Client: The target is a family 28 glycosyl transferase from Nocardioides, or possibly one domain of it: MTAAQPPLVAVFLGTDHHRFDRLLAWVSSLQEEGLFRFHVQHGSTPLPPRLAGSPLLGPAAMADLLDHASAVVTHGGPGSIMDAREHGHLPVVVPRDPRHGEHVDDHQQRFVRFVARTGLVVAAYDESELASRLSLATLTGHGPKSAHHATPTLARFEVLVERLVHR

How does this starting minibinder sit on it? SRRRKFGRLMFENIVTLIELAEMVEDEERKRELEEFAEELAYFAFGGDGVDDASDEEIDRIREALREARRRLRKIAKRR

Predicted structure:
């Protein structure tokens, strides 16, 4: 038998102009420990030498990466979360933090803390949590891509808004 | 993409609702705002998203959310 390769993990930093060096430091450390292999969409953040990746991914390359990855790490941006979930992943989300100069405000922090309670994502706030979440995610893998089934209508959306406004 | 525009719109509104809930002292009202934010999260990210939504539909959703936020902010400030 050939020796098993570490599981492939896709990492999406998004396209914000602020750097997210903190996440790439954790990712680099975890790869050096031999726990995972990473492919990083790194945007404006310089990519450490031993990490594979590119600043941006076109749609075909992104779909290919998401289909082959055993787990996905995203920043707290909704687009990356939607992409991961559409491809059957429960993403591990590391929100950008303005206290580290990673974003202009704390919106990703607020969003991720809230959404994680719903089970739609899994949050990680430090390297140890990231390692723990990825260990579980890579064991469970991901399911087949969701087929598009239904499109929300304006009427369905208006019912949601009406419920809030008139309660 | 249209899906990305929709996701950003939902993200902004969820954050706004969380902020409004933090400003409200009435626990029942706070819970209602958080429940709506949760419903928006499932609506946007729970699997039956707006993959085929037109730009026009997204624009109408944006305007409806803007109006809803305006009304909810006034209600929250009165309490």

Consultant: Binder helix 1 lies against the target's H107, F111 and F114. Helix 2 runs past target L160 and T118, ending near P78 and M82, while helix 3 follows the target helix bearing F157 and V165. All structures and binding outcomes here are computed predictions, not measurements.

Client: What about V15I+F36I? Binder V15 touches target H107, and F36 rests against L160, V161 and L164.

Consultant: This variant is a poorer predicted binder than the start. I15 adds target F111, but I36 only grazes L164. Losing the ring's reach may be the cost, though the mutations aren't separated here.

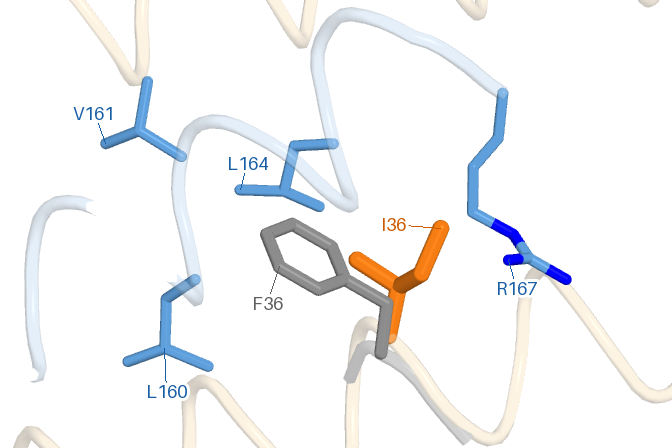
F36I beside target L160, V161 and L164, with the old side chain gray, the new one orange and target residues blue. Throughout, dashed lines are the polar contacts of just the one model drawn; the description keeps to bonds found in a majority of the models.

Client: And F43I+G47P? F43, in helix 2, meets target P152, R156, F157 and L160, while G47, in the following loop, has no lasting contact.

Consultant: The pair is predicted to bind more tightly and becomes the running best. I43 keeps F157, and P47's backbone hydrogen-bonds to target S146. Binder D48 and V50 gain contacts, and D51 no longer crowds the like-charged target E86. Proline may settle the loop, but either mutation could be responsible.

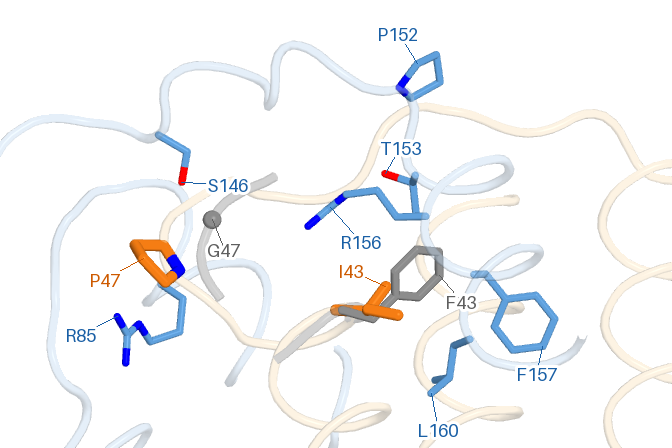
F43I+G47P with target S146, P152, R156, F157 and L160.

Client: Building on that, I18A+F45S? I18 leans on target F114, and F45 sits among P78, I81, M82 and F111.

Consultant: It scores far below the running best, and the binder can't be placed reliably. Both mutations shrink hydrophobic side chains, probably leaving nonpolar target surface uncovered.

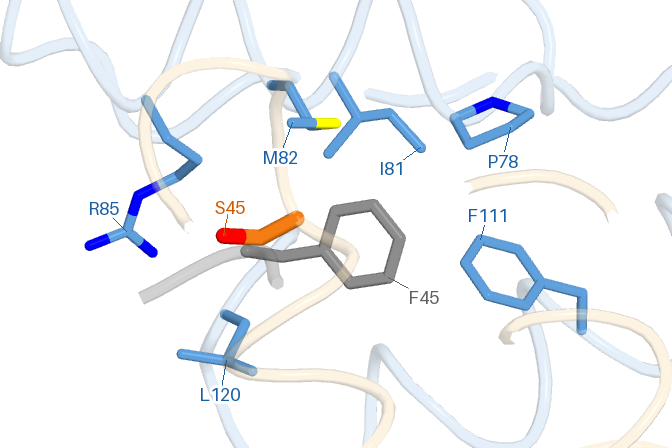
F45S, laid onto the earlier design's pose, with target P78, I81, M82 and F111.

Client: What of E38I+G49Q? E38 contacts target T118, and loop residue G49 skims E86, S146, T153 and R156.

Consultant: Expect greatly reduced affinity. I38 touches F114 and T118, but Q49 makes only glancing contacts, and binder D48, V50 and D51 each lose an interaction. The loop may need glycine's flexibility, although E38I could contribute.

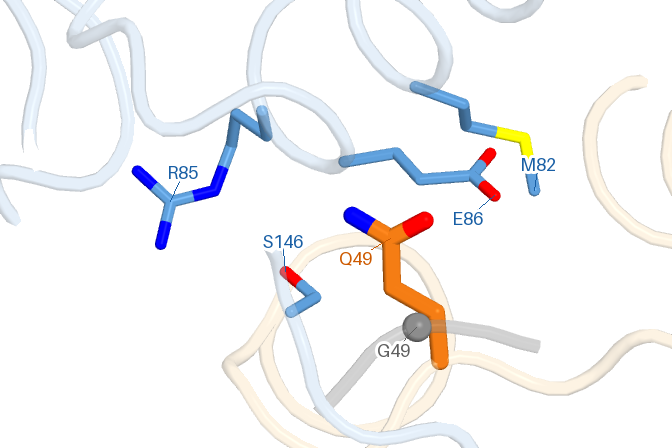
G49Q with target M82, R85, E86 and S146.

Client: G46L alone? That glycine follows helix 2 and brushes target R85 and L120.

Consultant: It is predicted to bind much more weakly. L46 just grazes T153. Binder F45 gains neighbours, but F6 loses target T153 and V50 loses M82. A bulky residue probably distorts this turn.

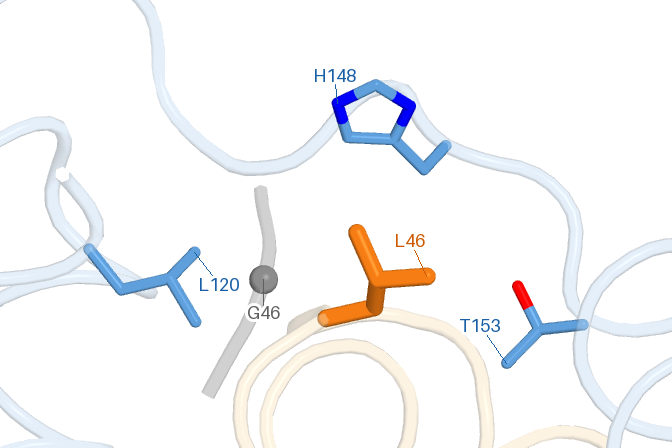
G46L with target L120, H148 and T153.

Client: How about F6H+A64F? F6, in helix 1, touches target T153, and A64, in helix 3, touches V161.

Consultant: The variant underperforms badly in silico. H6 makes no lasting contact, F64 still meets V161, and salt bridges to target R163 and R167 disappear. A large ring replacing alanine might shift the helices, but the more polar histidine could also be responsible.

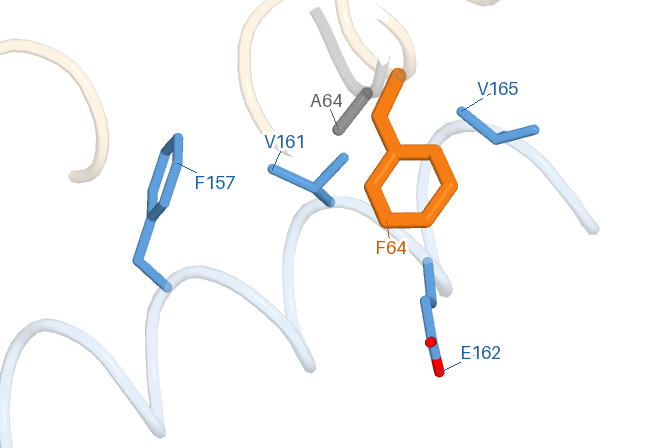
A64F with target F157, V161 and V165.

Client: And E39I+L65R? E39 touches target L160 and forms a salt bridge with R163, while L65 lies against F157.

Consultant: That is a much poorer predicted binder. I39 keeps L160 but cannot form the bridge, and R65 hardly reaches F157. Placing a charge beside that nonpolar ring is a plausible cost, though neither mutation is isolated.

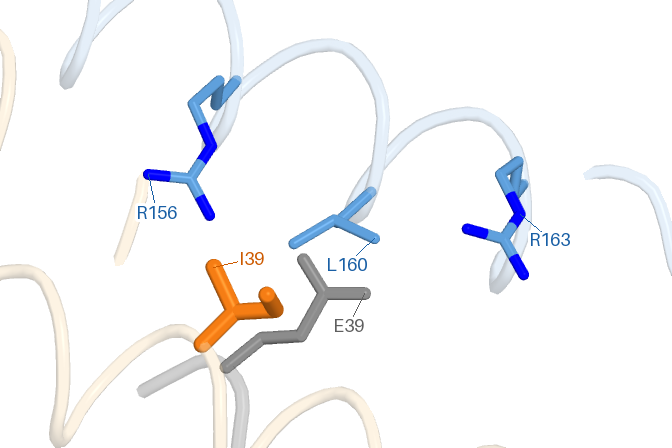
E39I with target R156, L160 and R163.

Client: What about A44M+F45D? A44 brushes target M82, and F45 occupies the P78, I81, M82 and F111 patch.

Consultant: It falls far below the running best in silico, with no dependable binding arrangement. Aspartate would be costly to bury in that patch, and methionine may add crowding. Both variants that replace F45 lose a reliable pose, though each carries another mutation.

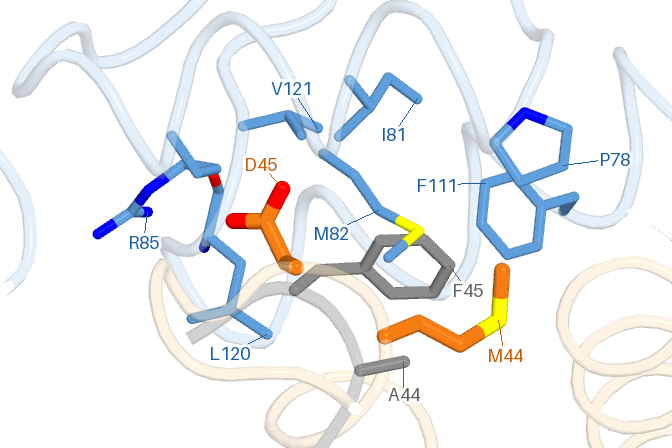
A44M+F45D, laid onto the earlier design's pose, with target P78, I81, M82 and F111.

Client: And A44S, at that same light contact with M82?

Consultant: It is expected to reduce affinity. S44 still brushes M82, but binder P47 loses its bond to S146, and R60 its salt bridge to E158. The local contact doesn't explain this; serine may simply support the helix less well.

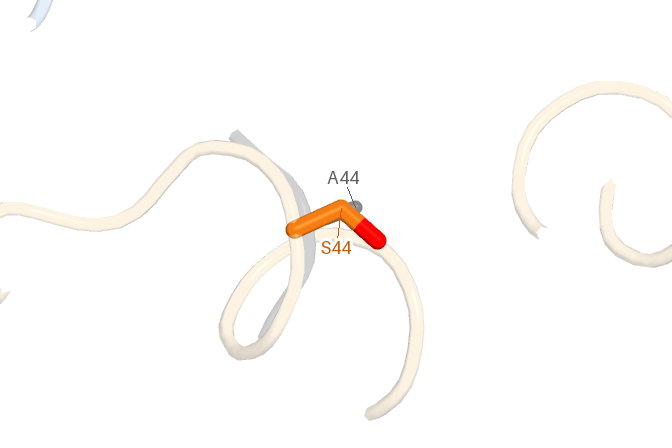
A44S, with no target residue close enough to draw.

Client: What does R71F do? R71, in helix 3, lies against target V165 and hydrogen-bonds to its backbone.

Consultant: It outperforms the running best in silico and takes its place, keeping F43I+G47P. F71 contacts both L164 and V165. Covering these nonpolar side chains apparently outweighs losing the hydrogen bond and binder E39's salt bridge to R163.

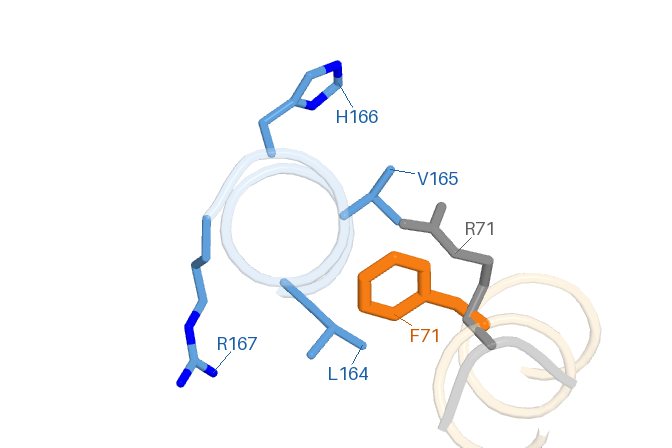
R71F with target L164 and V165.

Client: From there, L65N? L65 still sits against target F157.

Consultant: Predicted binding is much weaker. N65 still touches F157, but binder I43 loses it, and E34 loses F114 and R117. As with arginine earlier, a polar side chain seems ill suited here, perhaps because leucine also holds the binder's helices together.

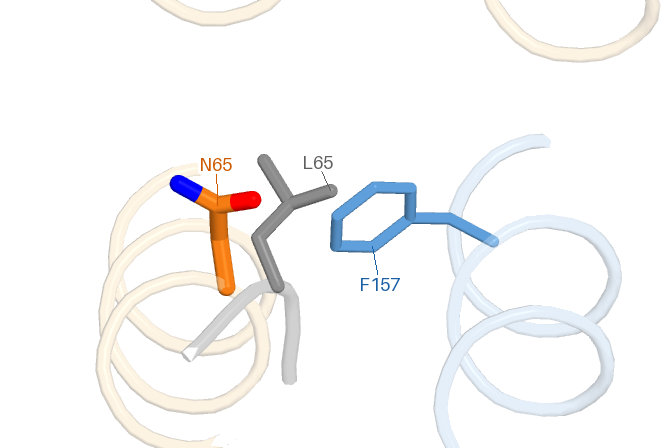
L65N with target F157.

Client: And F36I+Y42F? F36 now contacts target L160 and L164, and Y42 contacts L120.

Consultant: This variant scores below the running best. F42 touches T118 and L120, but I36 keeps only L164, and binder F71 loses L164 and V165. The shorter residue at 36 may unsettle that end of the interface, though Y42F's share is unknown.

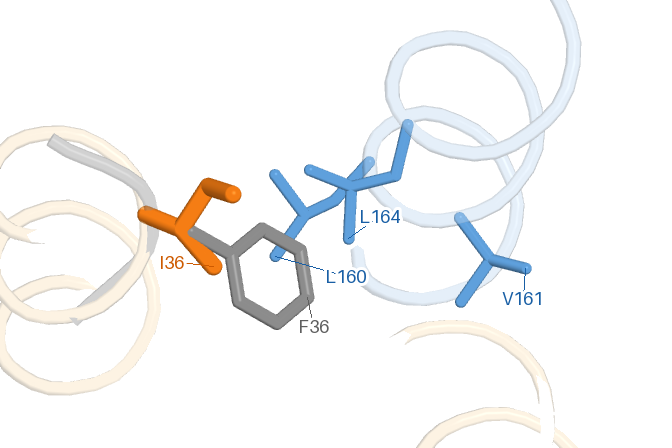
F36I with target L160, V161 and L164.

Client: What about R29K? R29, in helix 2, has no persistent contact with the target.

Consultant: Predicted affinity is essentially unchanged, so the running best stays. K29 doesn't engage the target either, and it preserves the charge, which probably explains the tolerance.

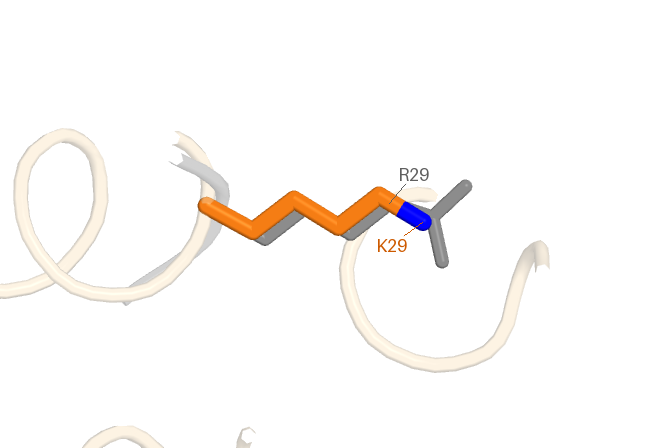
R29K, with no target residue close enough to draw.

Client: And R29K+F36I, pairing that position with the ring against target L160 and L164?

Consultant: The combination is a far poorer predicted binder. K29 stays clear of the target, I36 retains only L164, and binder I43 loses F157. Since R29K alone is neutral, F36I is the likely cause.

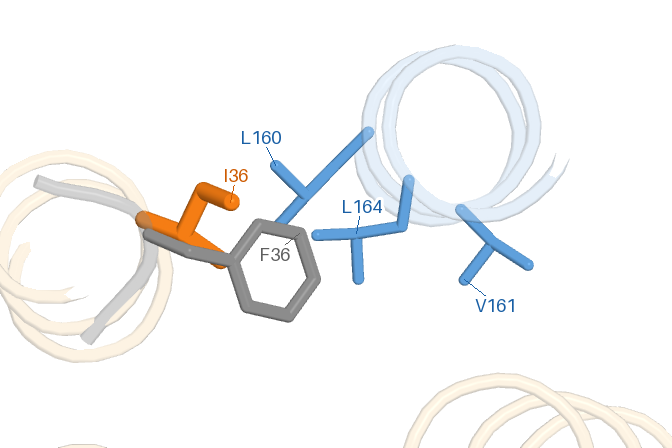
F36I with target L160, V161 and L164.

Client: How about R3P+V15L in helix 1? R3 skims target M82, D83 and E86, and V15 touches H107.

Consultant: It is predicted to bind more weakly. L15 reaches H107, R110 and F111, while P3 only brushes M82. Proline removes a positive charge near acidic target residues and may disturb the helix, but leucine's bulk could matter too.

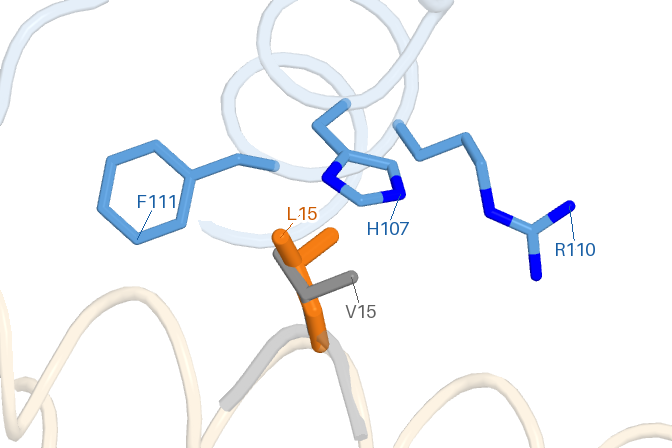
V15L with target H107, R110 and F111.

Client: And F36I by itself, replacing the ring against target L160 and L164?

Consultant: It scores far below the running best. I36 merely grazes L160, and binder P47, V50 and D51 lose loop contacts with S146 or T153. This isolates the mutation: although isoleucine is hydrophobic, it seems too short to span that surface. Every variant containing it underperforms in silico, to differing degrees.

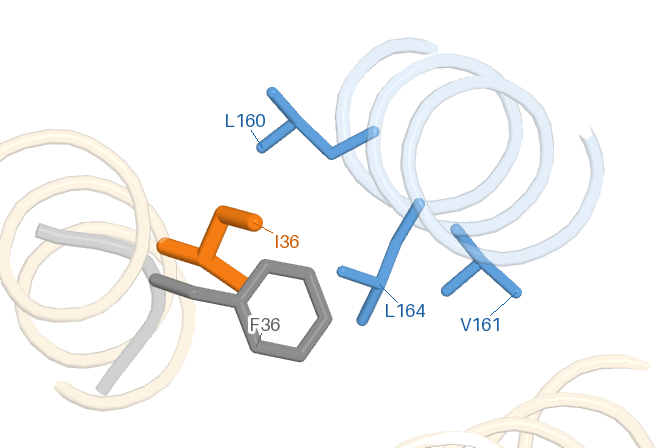
F36I with target L160, V161 and L164.

Client: Which design comes out best overall?

Consultant: The one carrying F43I+G47P+R71F, a better predicted binder than the start, with a confidently modelled interface: SRRRKFGRLMFENIVTLIELAEMVEDEERKRELEEFAEELAYIAFGPDGVDDASDEEIDRIREALREARRFLRKIAKRR

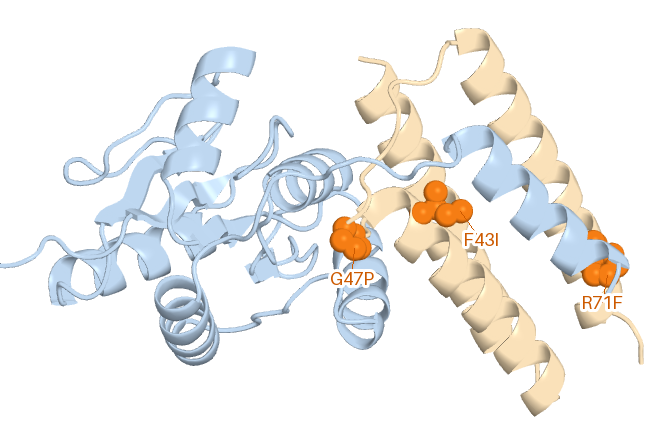
The final complex, with the target pale blue, the binder pale orange and the side chains changed from the start as orange spheres.

Client: So what does this target want from a binder?

Consultant: The predictions favor hydrophobic coverage of two regions. Along the target helix bearing F157, L160, L164 and V165, they favor phenylalanine at binder positions 36 and 71 and leucine at 65. Around target P78, M82, F111 and F114, binder F11, I14, I18 and F45 supply nonpolar contacts, though I18 and F45 change only in paired mutations and F11 and I14 are untested. At the edges, binder E22, E32, E34 and R60 form modelled salt bridges.

The predictions also favor I43 and P47 together, with the loop lying along target S146, H149 and T153. Keep glycine at binder 46 and probably 49, and alanine at 44. Avoid shortening F36 to isoleucine, putting polar residues at 65 or probably 45, and adding bulk to the loop's glycines, since an extra local contact can come with losses elsewhere.